Interviewer: A phenylalanine sits on a short stretch of target helix, with charged residues and proline-rich loops nearby. That is our site on a DUF4177 domain-containing protein from Synergistaceae.

The target sequence: MEGSKYRIVTNNEWIKGDASLPQDIVFAEGTPIDVLDKAEELLQQGWKLVSAPLPPNVPIMRGPYRSLVLEKNDRLYDRDGILEIEKARTRYNFERKDRKPPRPSKDFGVIDREMLIRTLRDAALVEEGKNI

The starting minibinder, 93 residues long: SKNERLVKKLGDIFDDIIKAIEKGDYKKADKLFKKAGNIIENGDFTMDSLIKIYDLVEDLVIDVGKMGASQFTKFLAQLLQKTQDKMKKAPHQ

Folding the sequences together gives this model.
């Protein structure tokens, strides 16, 4: 069995136990802000935010779940990743100030998982292009 | 503006999706989801408009979830993914 190079940071219980996903899962109980905070911590401990296929404007997700993909970094800090986390935090807080947050549900969890699968697939395609 | 009209059209389509699901007209809902996806994919949107579209899709996710219509979660994810893809191509700020 080949271990994945990816680490997932998530508050989504529907990600746990899915054998089709990377098994290195860091669970951040709470809100999407707690996920961002945990990821930012790891980005200062030798991890980097997977930037491909992520756009510079990290997607805004007002739902109850957030899943991020990290990989090992040659450096201790991922400066660009930290900046992207700060942008995401700012955007999330802005979108929340006038709205009641939705309740957690299986449907939100499944949608977050679908977005995570797309991110992993796109990251794998970028790595494939680098080897060509 | 053209962007404002397309965003409004998407909002109207999302309202029609909700009505179709409420009536149990799932084939109509499927067609409306595909129509919305095509508008997002083919439109030339500003970042401000894409943010509004993403917000509308998130509202639709909430509304469909309240109706217990879990068979549409894949369509909802596809709308989010298409909007995200357009955001990746938008000029950086």
């Amino acid at each position: 069995m080949e271990g994945s190079k990816y680490r997932i940071v998530t508050n989504n219980e529907w990600i746990k136990g899915d054998a089709s996903l990377p098994q290195d899962i860091v669970f951040a109980e709470g809100t999407p802000i707690d996920v961002l905070d945990k990821a930012e911590e790891l980005l200062q401990q030798g991890w980097k935010l997977v930037s491909a296929p992520l756009p510079p404007n990290v997607p805004i997700m007002r739902g109850p779940y957030r899943s991020l993909v990290l990989e090992k970094n040659d450096r201790l800090y991922d400066r660009d990743g930290i900046l992207e986390i700060e942008k995401a935090r700012t955007r999330y807080n802005f979108e929340r100030k006038d709205r009641k947050p939705p309740r957690p549900s299986k449907d939100f969890g499944v949608i977050d998982r679908e977005m995570l699968i797309r991110t992993l697939r796109d990251a794998a395609l970028v790595e494939e292009g680098k080897n060509i | 503006s053209k962007n404002e009209r397309l965003v409004k059209k998407l909002g109207d389509i999302f309202d029609d999706i909700i009505k179709a699901i409420e009536k149990g007209d799932y084939k109509k809902a499927d067609k409306l989801f595909k129509k919305a996806g095509n508008i997002i994919e083919n439109g030339d949107f500003t970042m401000d408009s894409l943010i509004k579209i993403y917000d509308l899709v998130e509202d639709l996710v909430i509304d469909v979830g309240k109706m217990g219509a879990s068979q549409f979660t894949k369509f909802l994810a596809q709308l989010l993914q298409k909007t995200q893809d357009k955001m990746k191509k938008a000029p950086h700020q």

How do they meet?

Designer: That phenylalanine, F108, touches V61 on binder helix 3, which also runs along the target's P59 to R62 loop. Binder helix 4 follows the target from D107 to D122. All structures and outcomes here are computed predictions, not measurements.

Interviewer: The start is our incumbent. What's the verdict on E58W+Q84R?

Designer: Unfavorable: weaker predicted binding. The pose shifts, and position 58 on helix 3 trades target M61 and a salt bridge with R62 for I111, E114, M115 and R118. On helix 4, R84 pairs with target D18 and E114 but approaches the like-charged R113. Neither change can be blamed alone.

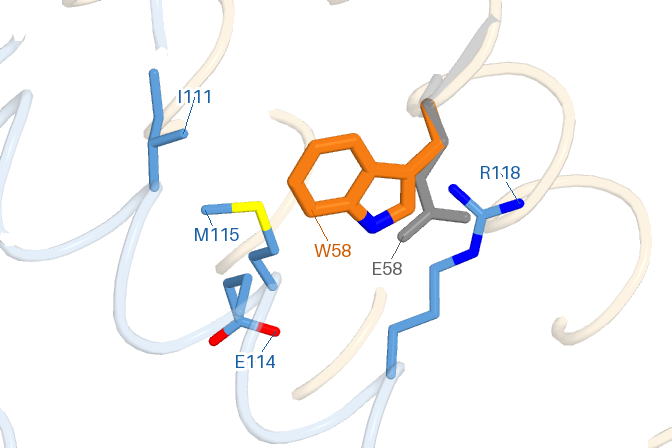
E58W near target I111, E114, M115 and R118, with the old binder laid onto the new pose, the old side chain gray, the new orange and the target blue. Dashes in these pictures mark polar contacts in a single prediction; a bond that most other predictions lack is treated as absent in the text.

Interviewer: Briefly, how does I62Y change binding?

Designer: It leaves predicted binding about as is, so the incumbent stays. Isoleucine on helix 3 rests against target P102, while the larger tyrosine only grazes it.

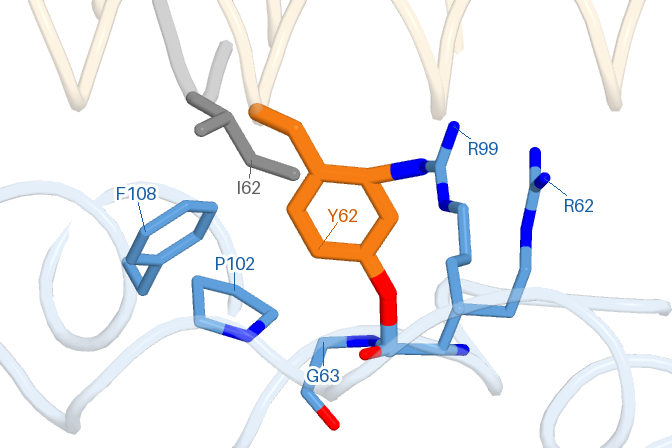
I62Y near target R62, P102 and F108.

Interviewer: Does L76G+Q84Y make the association less stable?

Designer: Yes, far less in the prediction, with no reliable pose. On helix 4, L76 covers target I111, while Q84 only brushes target M115. Glycine removes that hydrophobic contact and may loosen the helix, though tyrosine could contribute too.

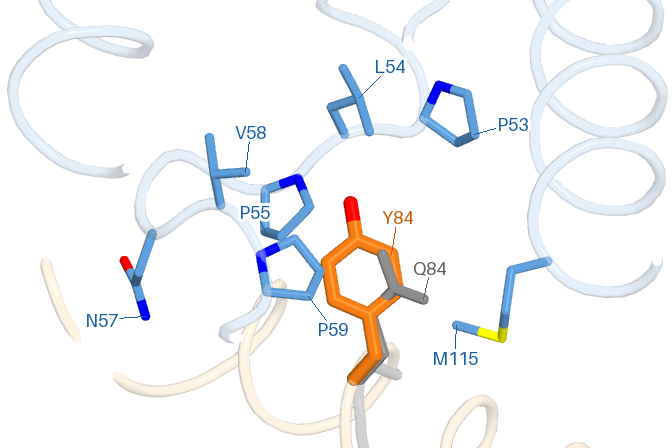
Q84Y laid onto the incumbent's pose, near target P55, N57, P59 and M115.

Interviewer: How does L76Q+K88A affect the favorability of binding?

Designer: It is predicted to drop sharply, leaving the binder's placement uncertain. Helix 4 would offer a polar group to target I111 and lose its salt bridge with target D122. Either could matter.

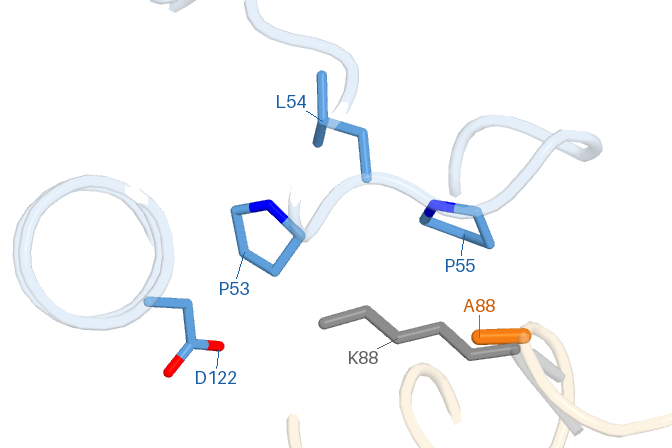
K88A laid onto the incumbent's pose, near target P53, L54, P55 and D122.

Interviewer: Does S70Y retain, exceed or fall short of the incumbent's binding?

Designer: It falls far short in the model, without a dependable pose. S70, on helix 4, hydrogen-bonds to target D107. Tyrosine also has a hydroxyl, but probably holds it too far out.

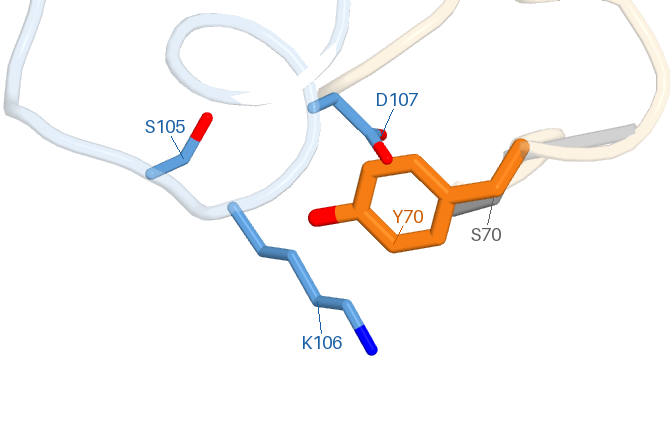
S70Y laid onto the incumbent's pose, near target S105, K106 and D107.

Interviewer: Is binding increased, decreased or unchanged with E58M+V61A?

Designer: Greatly decreased, by prediction, and no clear pose emerges. Methionine cannot form the salt bridge with target R62, and alanine offers target F108 less surface than valine. This variant doesn't separate those costs.

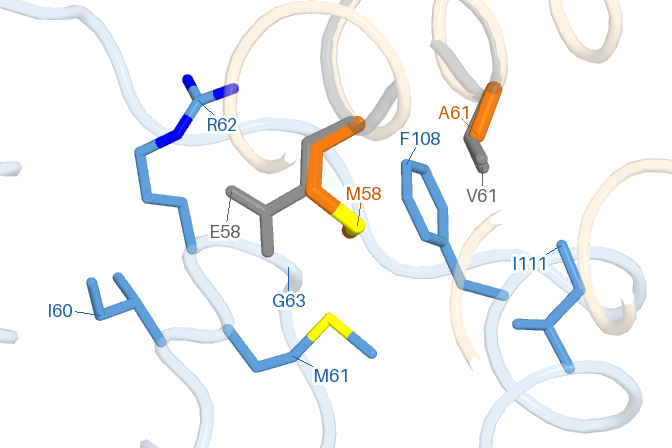
E58M+V61A laid onto the incumbent's pose, near target M61, R62, F108 and I111.

Interviewer: What's the verdict on S70R?

Designer: Unfavorable: much weaker predicted binding, with no settled placement. Arginine complements the charge of target D107, so I infer that serine's compact hydrogen bond matters more than charge.

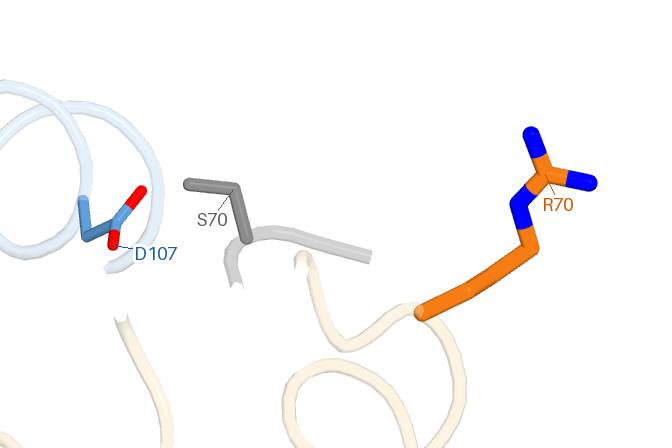
S70R laid onto the incumbent's pose, near target D107.

Interviewer: What does A77Q do to binding?

Designer: It severely erodes predicted binding, and the pose becomes unreliable. A77, on helix 4, lies against target E114. Its methyl group probably allows a close approach that glutamine would obstruct.

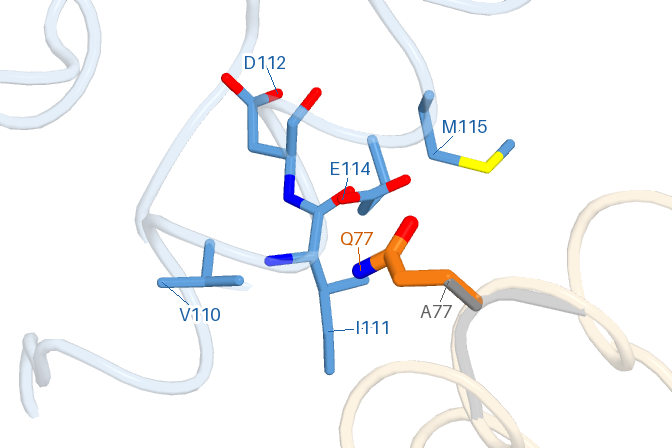
A77Q laid onto the incumbent's pose, near target V110, I111, E114 and M115.

Interviewer: Does S70Q destabilize the association?

Designer: Yes, the modelled association is far less stable and has no clear geometry. Glutamine can donate a hydrogen bond to target D107, but like tyrosine and arginine it is longer than serine, which suggests a size limit.

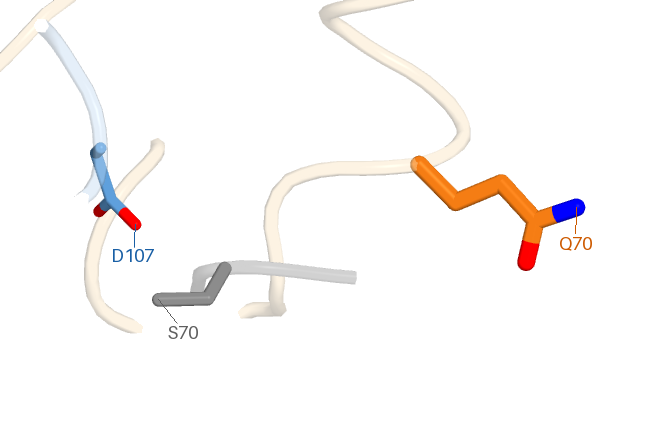
S70Q laid onto the incumbent's pose, near target D107.

Interviewer: How does the favorability of binding respond to M47Q+E58D?

Designer: Computed favorability goes down steeply, with no trustworthy pose. M47, on helix 3, has no consistent target contact. Aspartate keeps the charge at 58 but may be too short for target M61 and R62, although M47Q could act through the binder's fold.

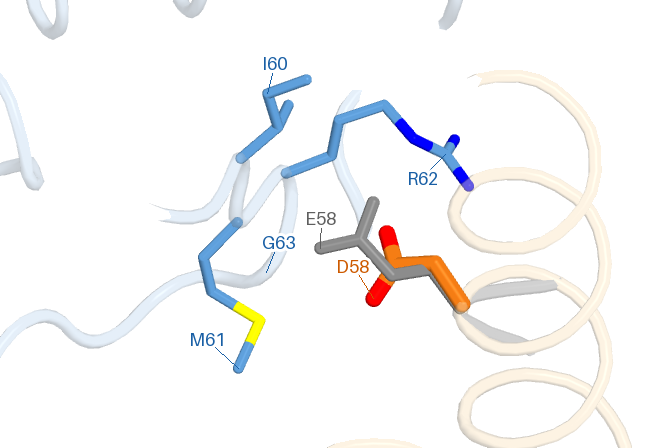
E58D laid onto the incumbent's pose, near target I60, M61, R62 and G63.

Interviewer: Does D55Q match the incumbent, exceed it or fall short?

Designer: Its predicted binding falls short, and its placement is uncertain. D55, on helix 3, has a backbone hydrogen bond to target R62 and sits near the like-charged target E95. Glutamine should ease that repulsion and could keep the bond, so these contacts don't explain the loss.

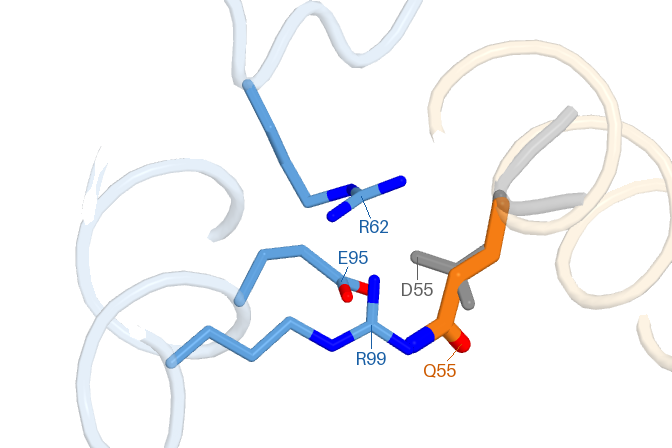
D55Q laid onto the incumbent's pose, near target R62, E95 and R99.

Interviewer: How would you classify D55R+E58D?

Designer: Predicted binding is greatly decreased, with no convincing pose. Arginine might suit target E95, but it also brings positive charge toward target R62 and R99. The shortened acid at 58 is another suspect.

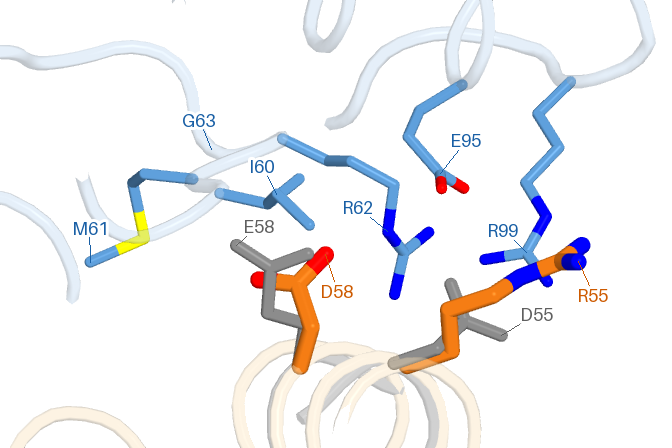
D55R+E58D laid onto the incumbent's pose, near target M61, R62, E95 and R99.

Interviewer: What's the verdict on G65Y+M87L?

Designer: Unfavorable: far weaker predicted binding and an unresolved pose. G65 on helix 3 makes no lasting contact, and M87 on helix 4 only skims target N57. With little contact to lose, crowding by tyrosine is plausible, but its effect isn't isolated.

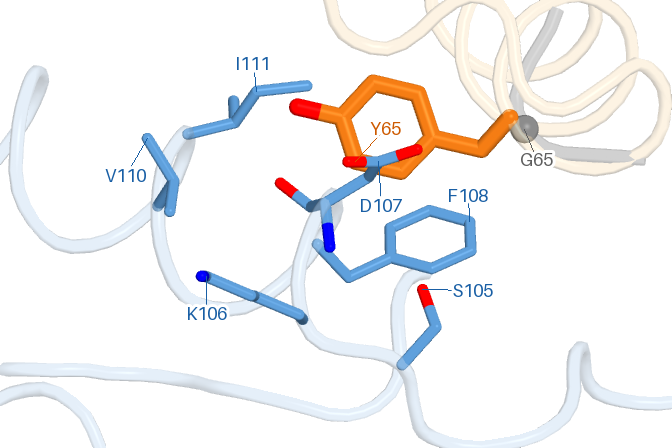
G65Y laid onto the incumbent's pose, near target S105, D107, F108 and I111.

Interviewer: How does G65V change binding?

Designer: It boosts predicted binding greatly, and this variant becomes the incumbent. Valine reaches target D107 and F108, where glycine has no side chain to offer. It probably fills a gap beside the aromatic ring.

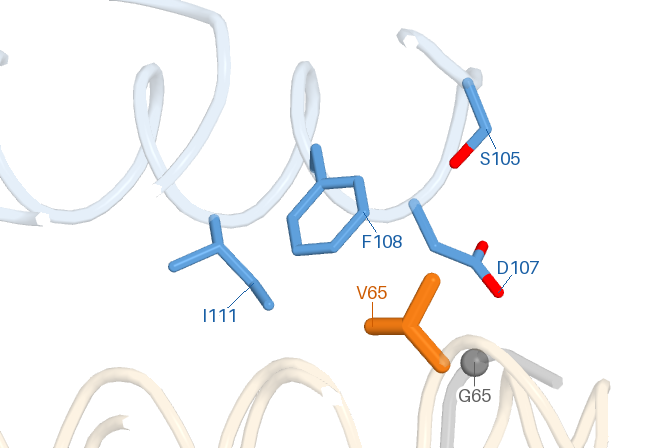
G65V near target S105, D107, F108 and I111.

Interviewer: Does V65F make that association less stable?

Designer: Yes, far less by prediction, with no reliable pose. Valine fits against target D107 and F108, and a phenyl ring probably overfills that space. V65 stays.

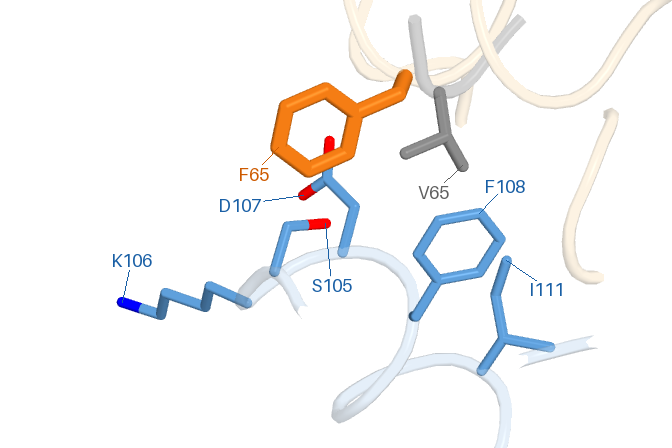
V65F laid onto the incumbent's pose, near target S105, D107, F108 and I111.

Interviewer: How does I62M+Q81I affect the favorability of binding?

Designer: It goes up in the prediction, so both changes join V65 in the incumbent. M62 touches target R62, P102 and F108, as isoleucine does in the G65V variant. On helix 4, I81 gives up a hydrogen bond to the backbone of target E114 but stays against M115 and R118. A flexible methionine and a more hydrophobic residue at 81 may fit better, though neither earns separate credit.

Elsewhere, target I111 gains contact with binder A77 and loses it with T73. Binder D55 is no longer close to target E95, and binder E58 loses its salt bridge with target R62.

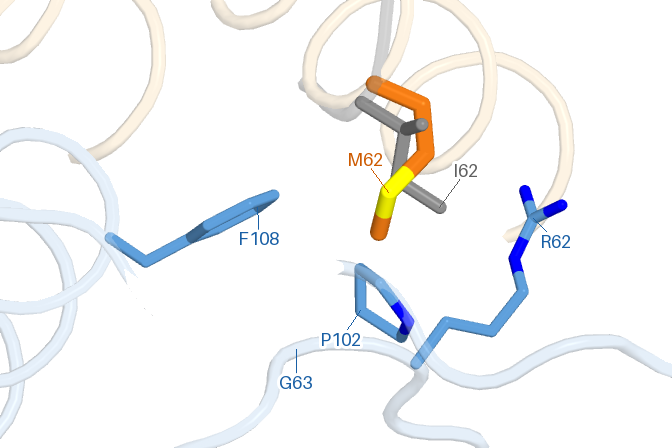
I62M near target R62, G63, P102 and F108.

Interviewer: Does V61I+V65Y retain, exceed or fall short of that incumbent's binding?

Designer: It is predicted to fall far short. Binder position 61 moves from target F108 to I111, while Y65 touches target D107, F108 and I111. Binder L76 loses target I111, M62 loses target R62, and T73 slides from target D107 to V110, although E58 regains its salt bridge. The combined bulk seems to displace neighboring contacts.

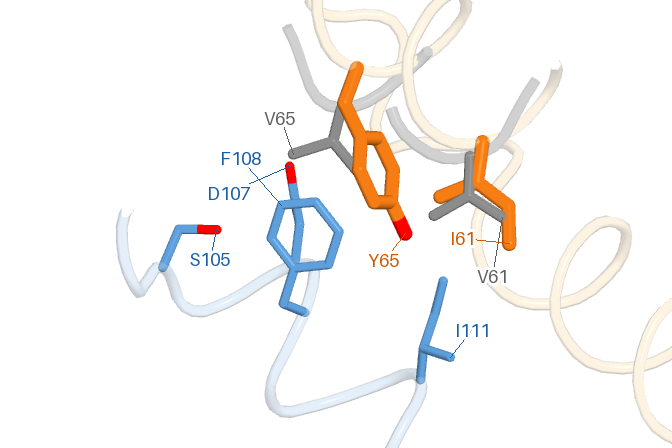
V61I+V65Y near target S105, D107, F108 and I111.

Interviewer: Which design is best overall?

Designer: G65V+I62M+Q81I, with a confidently modelled interface and far better predicted binding than the start.

Its sequence: SKNERLVKKLGDIFDDIIKAIEKGDYKKADKLFKKAGNIIENGDFTMDSLIKIYDLVEDLVMDVVKMGASQFTKFLAQLLIKTQDKMKKAPHQ

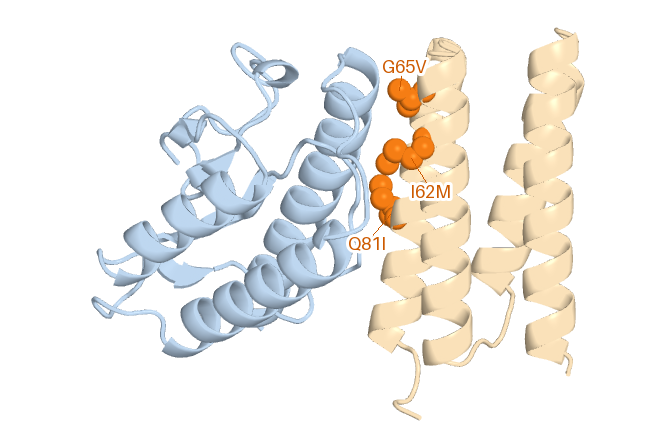
The final complex, with the target pale blue, the binder pale orange and the G65V+I62M+Q81I side chains as orange spheres.

Interviewer: What does this target want from a binder?

Designer: The predictions favor a closely fitted hydrophobic center. Binder V61, M62 and V65 surround target F108, while binder L76, A77, L80 and I81 cover target I111 and M115. Along the loop, binder Y54 rests on target P59, and E58 on target M61 and R62.

Around that center, they favor polar partners: binder acids D55 and D59 for target R62, D85 for target R118, and a small serine at 70 for target D107.

They disfavor both glycine and aromatic bulk at 65, long side chains at 70, and glutamine at 55 or 77. Variants replacing E58, V61 or L76 also fare worse, though always alongside another change, so the case for keeping each is less direct.